# Side-chain recognition of primosomal replication protein N by a minibinder

Primosomal replication protein N, from Pseudomonadota, helps bacteria restart stalled DNA replication. The site considered here is a surface of β-strands and adjoining loops, addressed by a helical minibinder of 86 residues.

Target sequence: MNCITLSGKLVERKALRYTPAGVAVSEGWLQHSSSQIESGVERLVEVEIAVVALGENARWLQAAPLGGAVKLTGFLAAKSRNSKAPVLHVNTLEFLEGNENGSILQEEG

Starting binder sequence: SPEVITEADIAELREIIAGYEEVLANIDDKAAGKRFLELMPRAVALQRKYQNAGSVSEEGKRVMARAVELNNKITIAYVYAPDSDQ

Modelled complex:
């Protein structure tokens, strides 16, 4: 099973583009920070991962405020056989910090 | 309660696989792009059902793995394809 759930801040985003087939594509970087207990010791954890979204998810990723918090679900894939860096391909996206009054805010540690 | 992966679910995955194979073969066609966007939500829904299943047959595992493989290839082709042309 290749299923990832990750929350973080969208720290970078390329301009929305369309493939020759008319499929919307949005690419960005998600920065995750949290506090974890590892072997009985509290540790600050940081990870940044490339994210990519297609179709409607691309429009949602493009609409998210830069620096805004999101919760993503999706799967990991390598960009190419020579790359060890994973890319998170978005299946679902939830805004945790919206631009609207009364938006649901969710704190990630 | 765990979800149950039915023969109908496996049949739908086989239709998605066939559709994805056609999309990949015609990657630059707008009809293929539209088809991919229609198929992807159905594949995602089935993937979630698999995640909540207590057990899955060997054939069920095989068809899901194939659908995921094709989805990845198509996604890479759209995002990173060598010379799909700009």
């Amino acid at each position: 099973m290749n299923c990832i759930t990750l929350s973080g801040k969208l720290v970078e985003r390329k301009a929305l583009r369309y493939t020759p087939a008319g499929v919307a594509v949005s690419e960005g970087w998600l920065q995750h920070s949290s506090s974890q207990i590892e072997s009985g010791v509290e540790r600050l954890v940081e990870v940044e991962i490339a994210v990519v979204a297609l179709g409607e998810n691309a429009r949602w990723l493009q609409a998210a405020p830069l620096g805004g918090a999101v919760k993503l679900t999706g799967f990991l894939a390598a960009k190419s056989r020579n790359s060890k860096a994973p890319v998170l391909h978005v299946n679902t996206l939830e805004f945790l910090e919206g631009n609207e009054n009364g938006s649901i805010l969710q704190e990630e540690g | 309660s765990p979800e149950v992966i039915t023969e109908a679910d496996i049949a739908e995955l086989r239709e998605i696989i066939a559709g994805y194979e056609e999309v990949l073969a015609n990657i630059d066609d707008k009809a293929a792009g539209k088809r991919f966007l229609e198929l992807m939500p159905r594949a995602v829904a089935l993937q979630r059902k698999y995640q909540n299943a207590g057990s899955v047959s060997e054939e069920g595992k095989r068809v899901m793995a194939r659908a995921v493989e094709l989805n990845n290839k198509i996604t890479i082709a759209y995002v990173y394809a060598p010379d799909s042309d700009q």

The target's strands present nonpolar Val23, Val52, Leu54 and Phe75 among polar Arg17, Thr19, His89 and Asn91. One target loop carries Pro20 and Ala21, and another runs from Lys79 to Arg81. The binder meets this surface with helices 2 and 3.

All structures here are computed, and every effect on binding is a prediction drawn from them, not a measurement. Each trial makes one replacement in the working design, the best binder so far, and is compared with it.

## Trial 1: Glycine in place of Lys30

Glycine in place of Lys30, in helix 2, is disfavored by the calculation. The lysine hydrogen-bonds to the backbone of the target's Pro20 and rests against Ala21, whereas the variant has no reliable placement. Losing these contacts, and perhaps loosening the helix, may account for the result. Lysine stays.

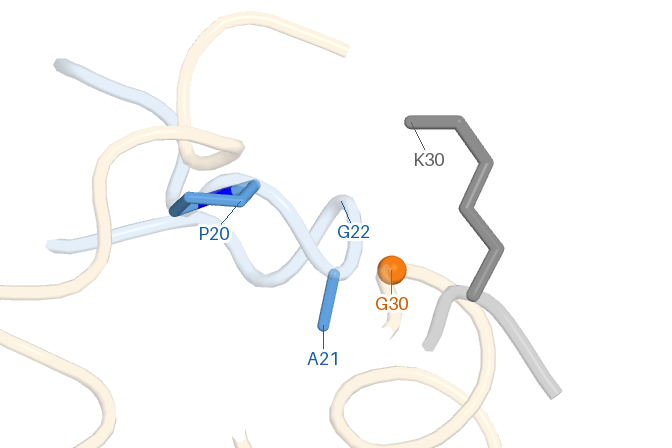
Glycine in place of Lys30, overlaid on the earlier pose near target Pro20 and Ala21, with the old residue gray, the new orange and the target's residues blue. Each close-up shows one of several predicted models, with close polar atoms joined by dashes; the text counts only contacts that most of the models share.

## Trial 2: Alanine in place of Val44

Alanine in place of Val44, in helix 2, leaves the prediction essentially unchanged. Valine lies against the target's Asn91, while the shorter alanine makes no consistent contact. The valine contact therefore seems to contribute little, and the working design is unaltered.

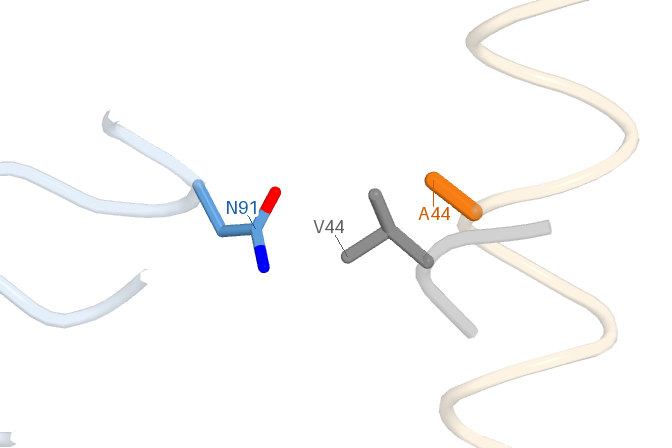
Alanine in place of Val44, beside target Asn91.

## Trial 3: Glutamine in place of Val79

Glutamine in place of Val79, in helix 3, is predicted to stabilize the complex greatly. Valine touches the target's Val52 and makes a backbone hydrogen bond to Arg17. Glutamine keeps both contacts, packs against and hydrogen-bonds to target His89, and bonds to the target backbone at Ala78 and Lys79. Its amide, both donor and acceptor, appears to satisfy polar groups that valine cannot. Gln79 enters the working design.

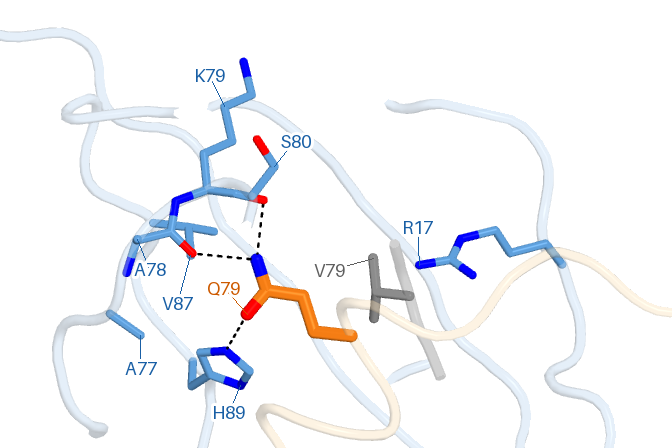
Glutamine in place of Val79, with target Arg17, Ala78, Lys79 and His89.

## Trial 4: Glutamine in place of Tyr80

The calculation is indifferent to glutamine in place of Tyr80, in helix 3. Tyrosine hydrogen-bonds to the backbone of target Ala78 and leans on Ser80 and Arg81; glutamine only skims this stretch. The binder's Gln79 also loses its bonds to target Lys79 and His89. The contacts do not explain why these losses cost so little. Tyrosine is retained.

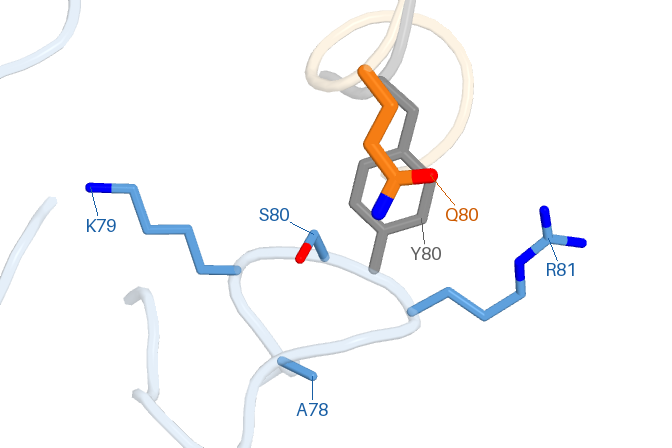
Glutamine in place of Tyr80, along target Ala78 to Arg81.

## Trial 5: Leucine in place of Tyr78

Leucine in place of Tyr78, in helix 3, is expected to hurt severely. The tyrosine spans the target's Thr19, Ala21, Val23 and Leu54, and with leucine no dependable binding geometry emerges. This patch probably needs the breadth of a ring as well as nonpolar character, and Tyr78 remains.

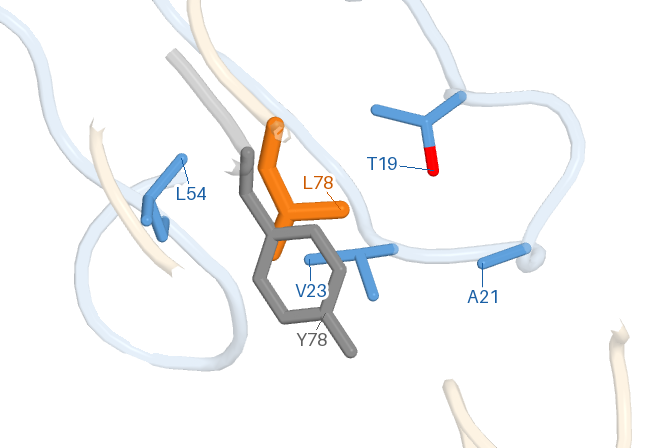
Leucine in place of Tyr78, among target Thr19, Ala21, Val23 and Leu54.

## Trial 6: Methionine in place of Tyr80

Methionine in place of Tyr80 is about level with the working design by the score. It keeps contact with target Ser80 but gives up Arg81 and the Ala78 hydrogen bond. Elsewhere, the binder's Leu37 and Thr75 gain packing on target Gly55 and Phe75, while its Gln79 loses the bond to target His89. Gains may offset losses, and the replacement is not adopted.

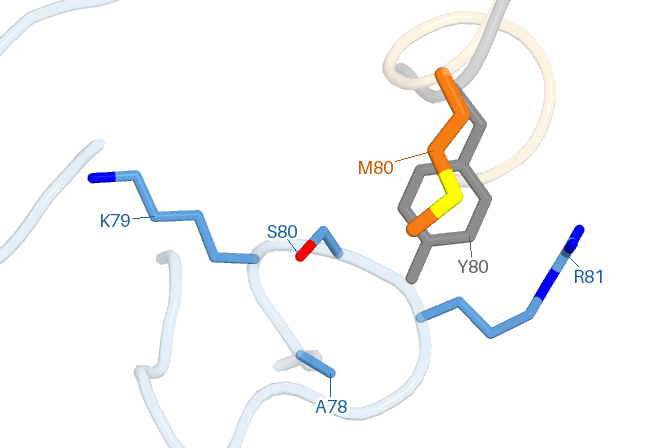
Methionine in place of Tyr80, near target Ala78, Ser80 and Arg81.

## Trial 7: Tyrosine in place of Ala81

Tyrosine in place of Ala81, in the loop after helix 3, is strongly disfavored by the calculation. Alanine sits against the target's Thr19 and makes a backbone hydrogen bond to Arg17. The variant cannot be placed with confidence, possibly because so close an approach leaves no room for a ring. Alanine is kept.

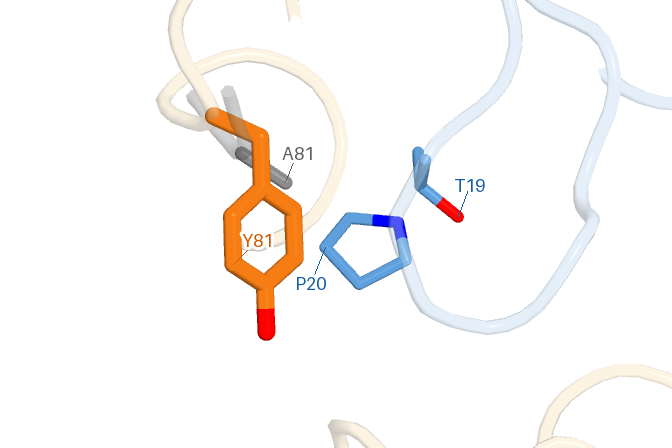
Tyrosine in place of Ala81, beside target Thr19 and Pro20.

## Trial 8: Tyrosine in place of Gly33

With tyrosine in place of Gly33, in helix 2, the complex is predicted to be greatly destabilized. Glycine just grazes the target's Ala21 and Val23, and the variant's position is uncertain. Having no side chain here may be what lets the helix lie close to the target. Gly33 stays.

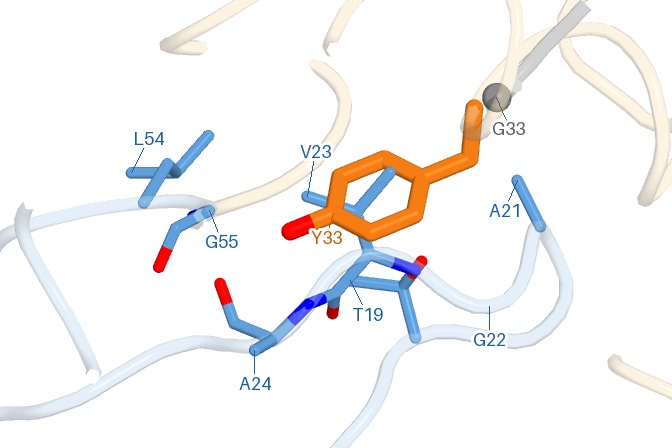
Tyrosine in place of Gly33, overlaid on the earlier pose near target Ala21, Val23 and Leu54.

## Trial 9: Aspartate in place of Asn71

Aspartate in place of Asn71, in helix 3, is far inferior by the score. Asparagine makes only glancing contact with target Phe75 and Asn91, yet the variant finds no convincing fit. The two side chains are similar in size, so the new charge or the lost amide donor may be responsible. Asparagine remains.

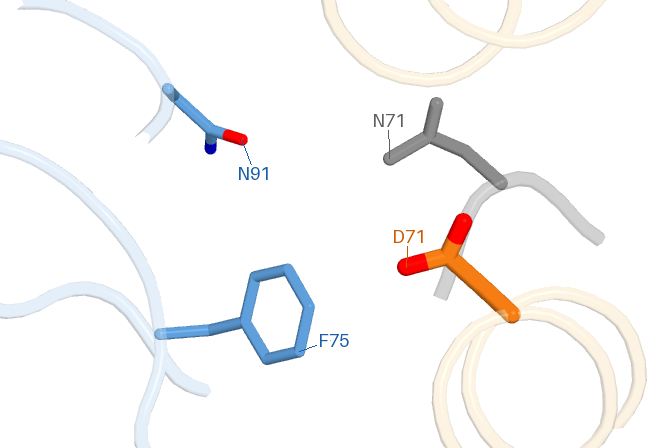
Aspartate in place of Asn71, with target Phe75 and Asn91.

## Trial 10: Leucine in place of Thr75

The calculation heavily disfavors leucine in place of Thr75, in helix 3. Threonine nestles against the target's Leu54, while the leucine variant lacks a trustworthy bound arrangement. A nonpolar neighbor ordinarily suits leucine, so excess bulk is a plausible cause. Threonine is retained.

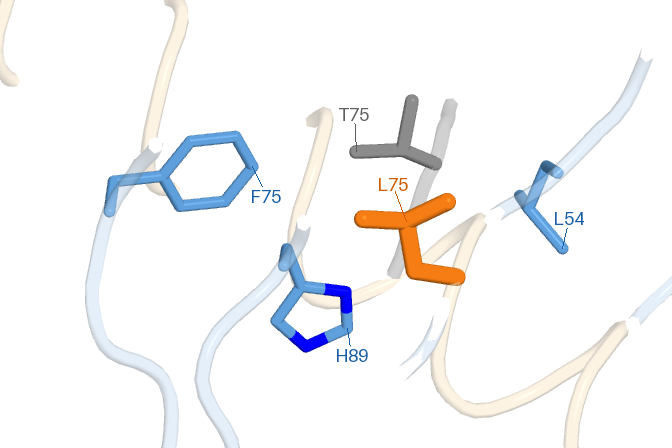
Leucine in place of Thr75, among target Leu54, Phe75 and His89.

## Trial 11: Isoleucine in place of Phe36

Isoleucine in place of Phe36, in helix 2, is expected to hurt badly. In the working design the ring only brushes target Leu54, but without it the modeled complex is ill defined. That light contact does not explain the loss; the ring may also support the binder's own fold. Phe36 is kept.

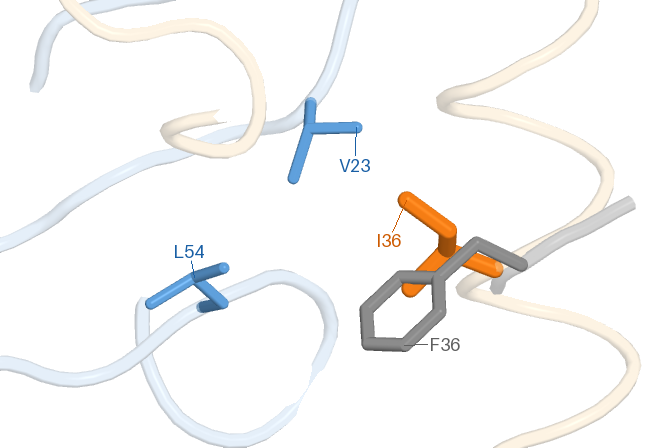
Isoleucine in place of Phe36, overlaid on the earlier pose near target Val23 and Leu54.

## Trial 12: Isoleucine in place of Val44

Isoleucine in place of Val44 is favored by the calculation. Valine by now scarcely reaches the target's Asn91 and Thr92, whereas isoleucine packs against Asn91. One extra carbon may turn a marginal contact into a useful one, which would also explain why shortening to alanine costs little. Ile44 is carried forward.

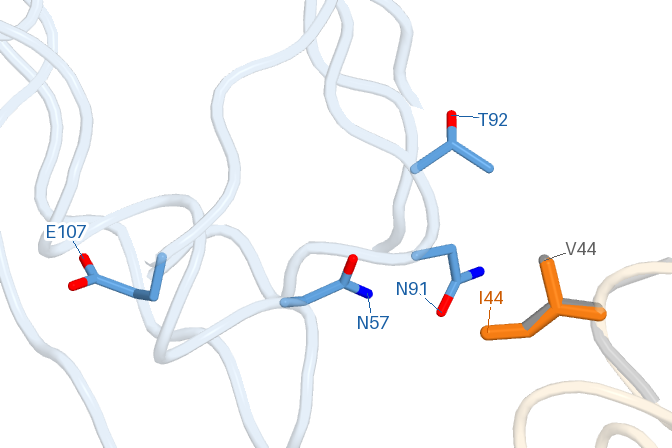
Isoleucine in place of Val44, near target Asn57, Asn91 and Thr92.

## Trial 13: Serine in place of Asn71

Serine in place of Asn71 is predicted to destabilize the complex sharply. A faint contact with target Asn91 gives way to one with Phe75, and the binder's Ser84 loses its packing on target Thr19 and Pro20. Since neutral serine and charged aspartate both fare poorly, the amide itself may matter, though the contacts do not show how. Asn71 stays.

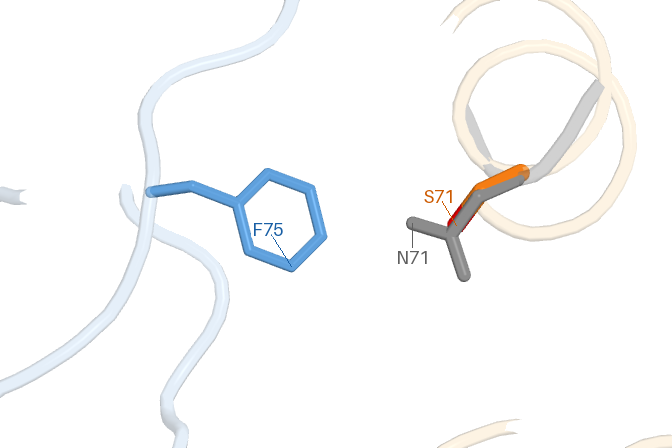
Serine in place of Asn71 beside target Phe75, with the old binder overlaid on the new pose.

## Trial 14: Isoleucine in place of Asp28

Isoleucine in place of Asp28, in the loop before helix 2, is greatly inferior by the score. Aspartate lies at the fringe of target Pro20 and Ala21, and the variant yields no credible placement. Aspartate often caps the start of a helix, so the cause could lie within the binder. The replacement is dropped.

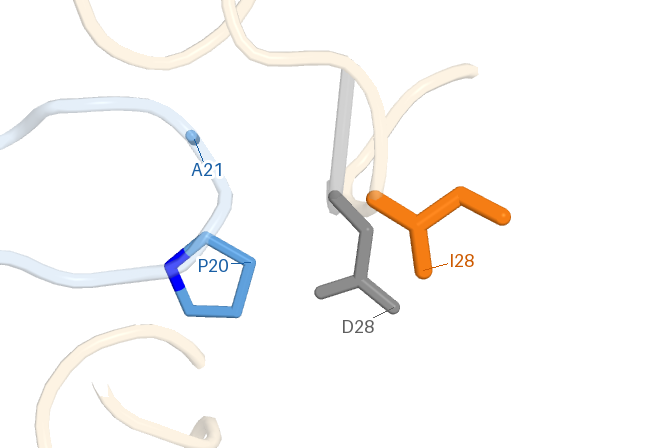
Isoleucine in place of Asp28, overlaid on the earlier pose near target Pro20 and Ala21.

## Trial 15: Phenylalanine in place of Met40

Phenylalanine in place of Met40, in helix 2, is expected to help greatly. Methionine grazes only target Leu54, while the ring lightly meets Asn57, Val90 and Asn91 as well. The binder's Phe36 gains packing on target Val23, and its Gln47 gains a hydrogen bond to target Asn91. The rigid ring may act largely by seating its helix better. Phe40 joins the working design.

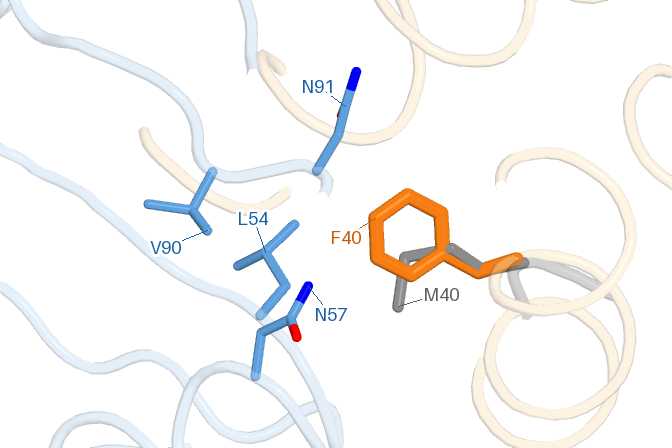
Phenylalanine in place of Met40, with target Leu54, Asn57, Val90 and Asn91.

## Trial 16: Arginine in place of Pro41

Arginine in place of Pro41, in helix 2, is strongly disfavored by the calculation. Proline has no persistent contact with the target, yet the variant's binding mode is unresolved. The contacts offer no explanation, although proline may give the helix a bend that positions its neighbors. Pro41 remains.

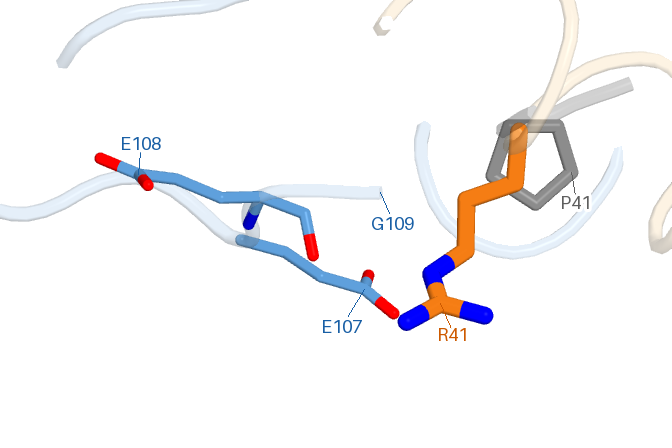
Arginine in place of Pro41, overlaid on the earlier pose near target Glu107, Glu108 and Gly109.

## Trial 17: Tryptophan in place of Gln79

Tryptophan in place of Gln79 is predicted to destabilize the complex. It preserves the backbone bond to target Arg17 and the packing on Val52 and His89, and it reaches Glu27. However, the hydrogen bonds to target Ala78, Lys79 and His89 disappear, as does that from the binder's Lys30 to target Pro20. Added surface seems a poor substitute for matched polar groups. Glutamine stays.

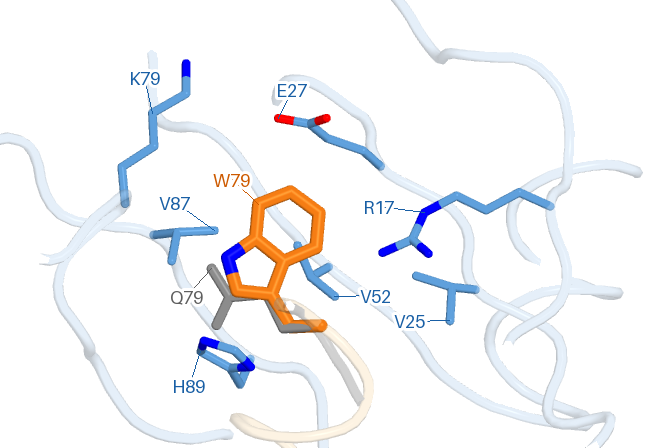
Tryptophan in place of Gln79, among target Arg17, Glu27, Val52 and His89.

## Trial 18: Leucine in place of Asn72

Leucine in place of Asn72, in helix 3, is far inferior by the score. Both side chains lie against target Phe75. Although the binder's Tyr80 gains a bond to the backbone of target Lys79, its Lys30, Phe36 and Gln47 lose their respective interactions with target Pro20, Val23 and Asn91. These distant losses suggest a shift in how helix 2 sits. Asparagine is kept.

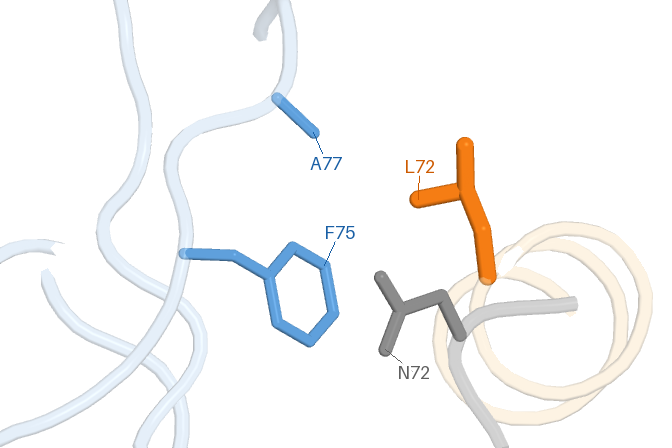
Leucine in place of Asn72, beside target Phe75 and Ala77.

## Trial 19: Valine in place of Gln79

Valine in place of Gln79, a return to the starting residue, is expected to hurt. Packing on target Val52 and His89 survives, but the position's hydrogen bonds to the target are lost, along with those from the binder's Gln47 and Tyr80. New contacts from its Thr75 to target Phe75 and His89 apparently cannot compensate. Gln79 is retained.

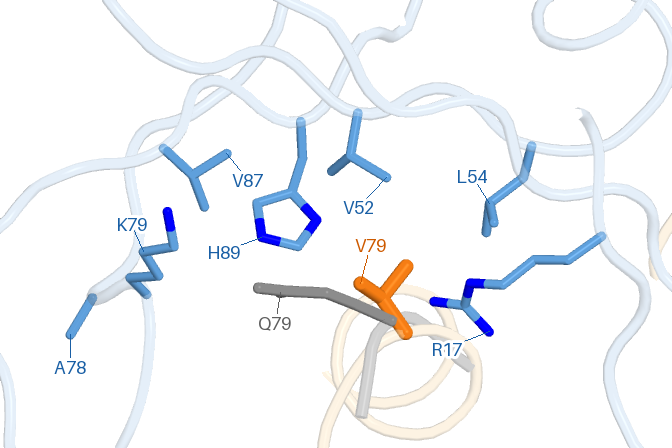
Valine in place of Gln79, with target Arg17, Val52, Ala78, Lys79 and His89.

## The resulting design

The best design overall has phenylalanine in place of Met40, isoleucine in place of Val44 and glutamine in place of Val79. It is far superior to the starting binder by the score, and its interface is predicted with confidence.

Final binder sequence: SPEVITEADIAELREIIAGYEEVLANIDDKAAGKRFLELFPRAIALQRKYQNAGSVSEEGKRVMARAVELNNKITIAYQYAPDSDQ

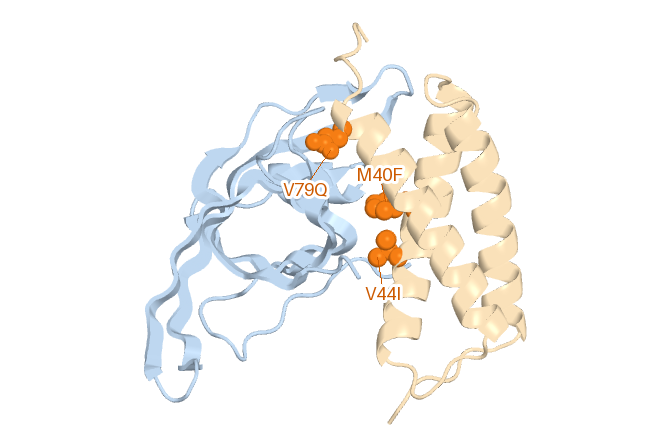
The whole final complex, with the target pale blue, the binder pale orange and the side chains that differ from the start as orange spheres.

## What this target wants from a binder

On helix 3, the predictions favor a broad aromatic residue at position 78, covering the target's Thr19, Ala21, Val23 and Leu54. Beside it they favor glutamine at 79, hydrogen-bonded to target His89 and the backbone of Ala78 and Lys79. Compact threonine suits position 75, and asparagine is preferred at 71 and 72. Position 80 accepts tyrosine, glutamine or methionine about equally.

On helix 2, the predictions favor phenylalanine at 36 and 40 near target Leu54, isoleucine at 44 against target Asn91, and lysine at 30 reaching the backbone of target Pro20. The modeled interface also includes Gln47's hydrogen bond to target Asn91 and Asp83's salt bridge to target Arg17, though neither binder position is varied here.

The calculations argue against bulky rings at binder positions 33 and 81, and against trading the polar residues at 28, 72, 75 and 79 for hydrophobic ones. They also caution against treating sparse contact as freedom to substitute, since the binder's Asp28, Pro41 and Asn71 touch the target little or not at all when tested, yet each replacement tried there carries a large predicted cost.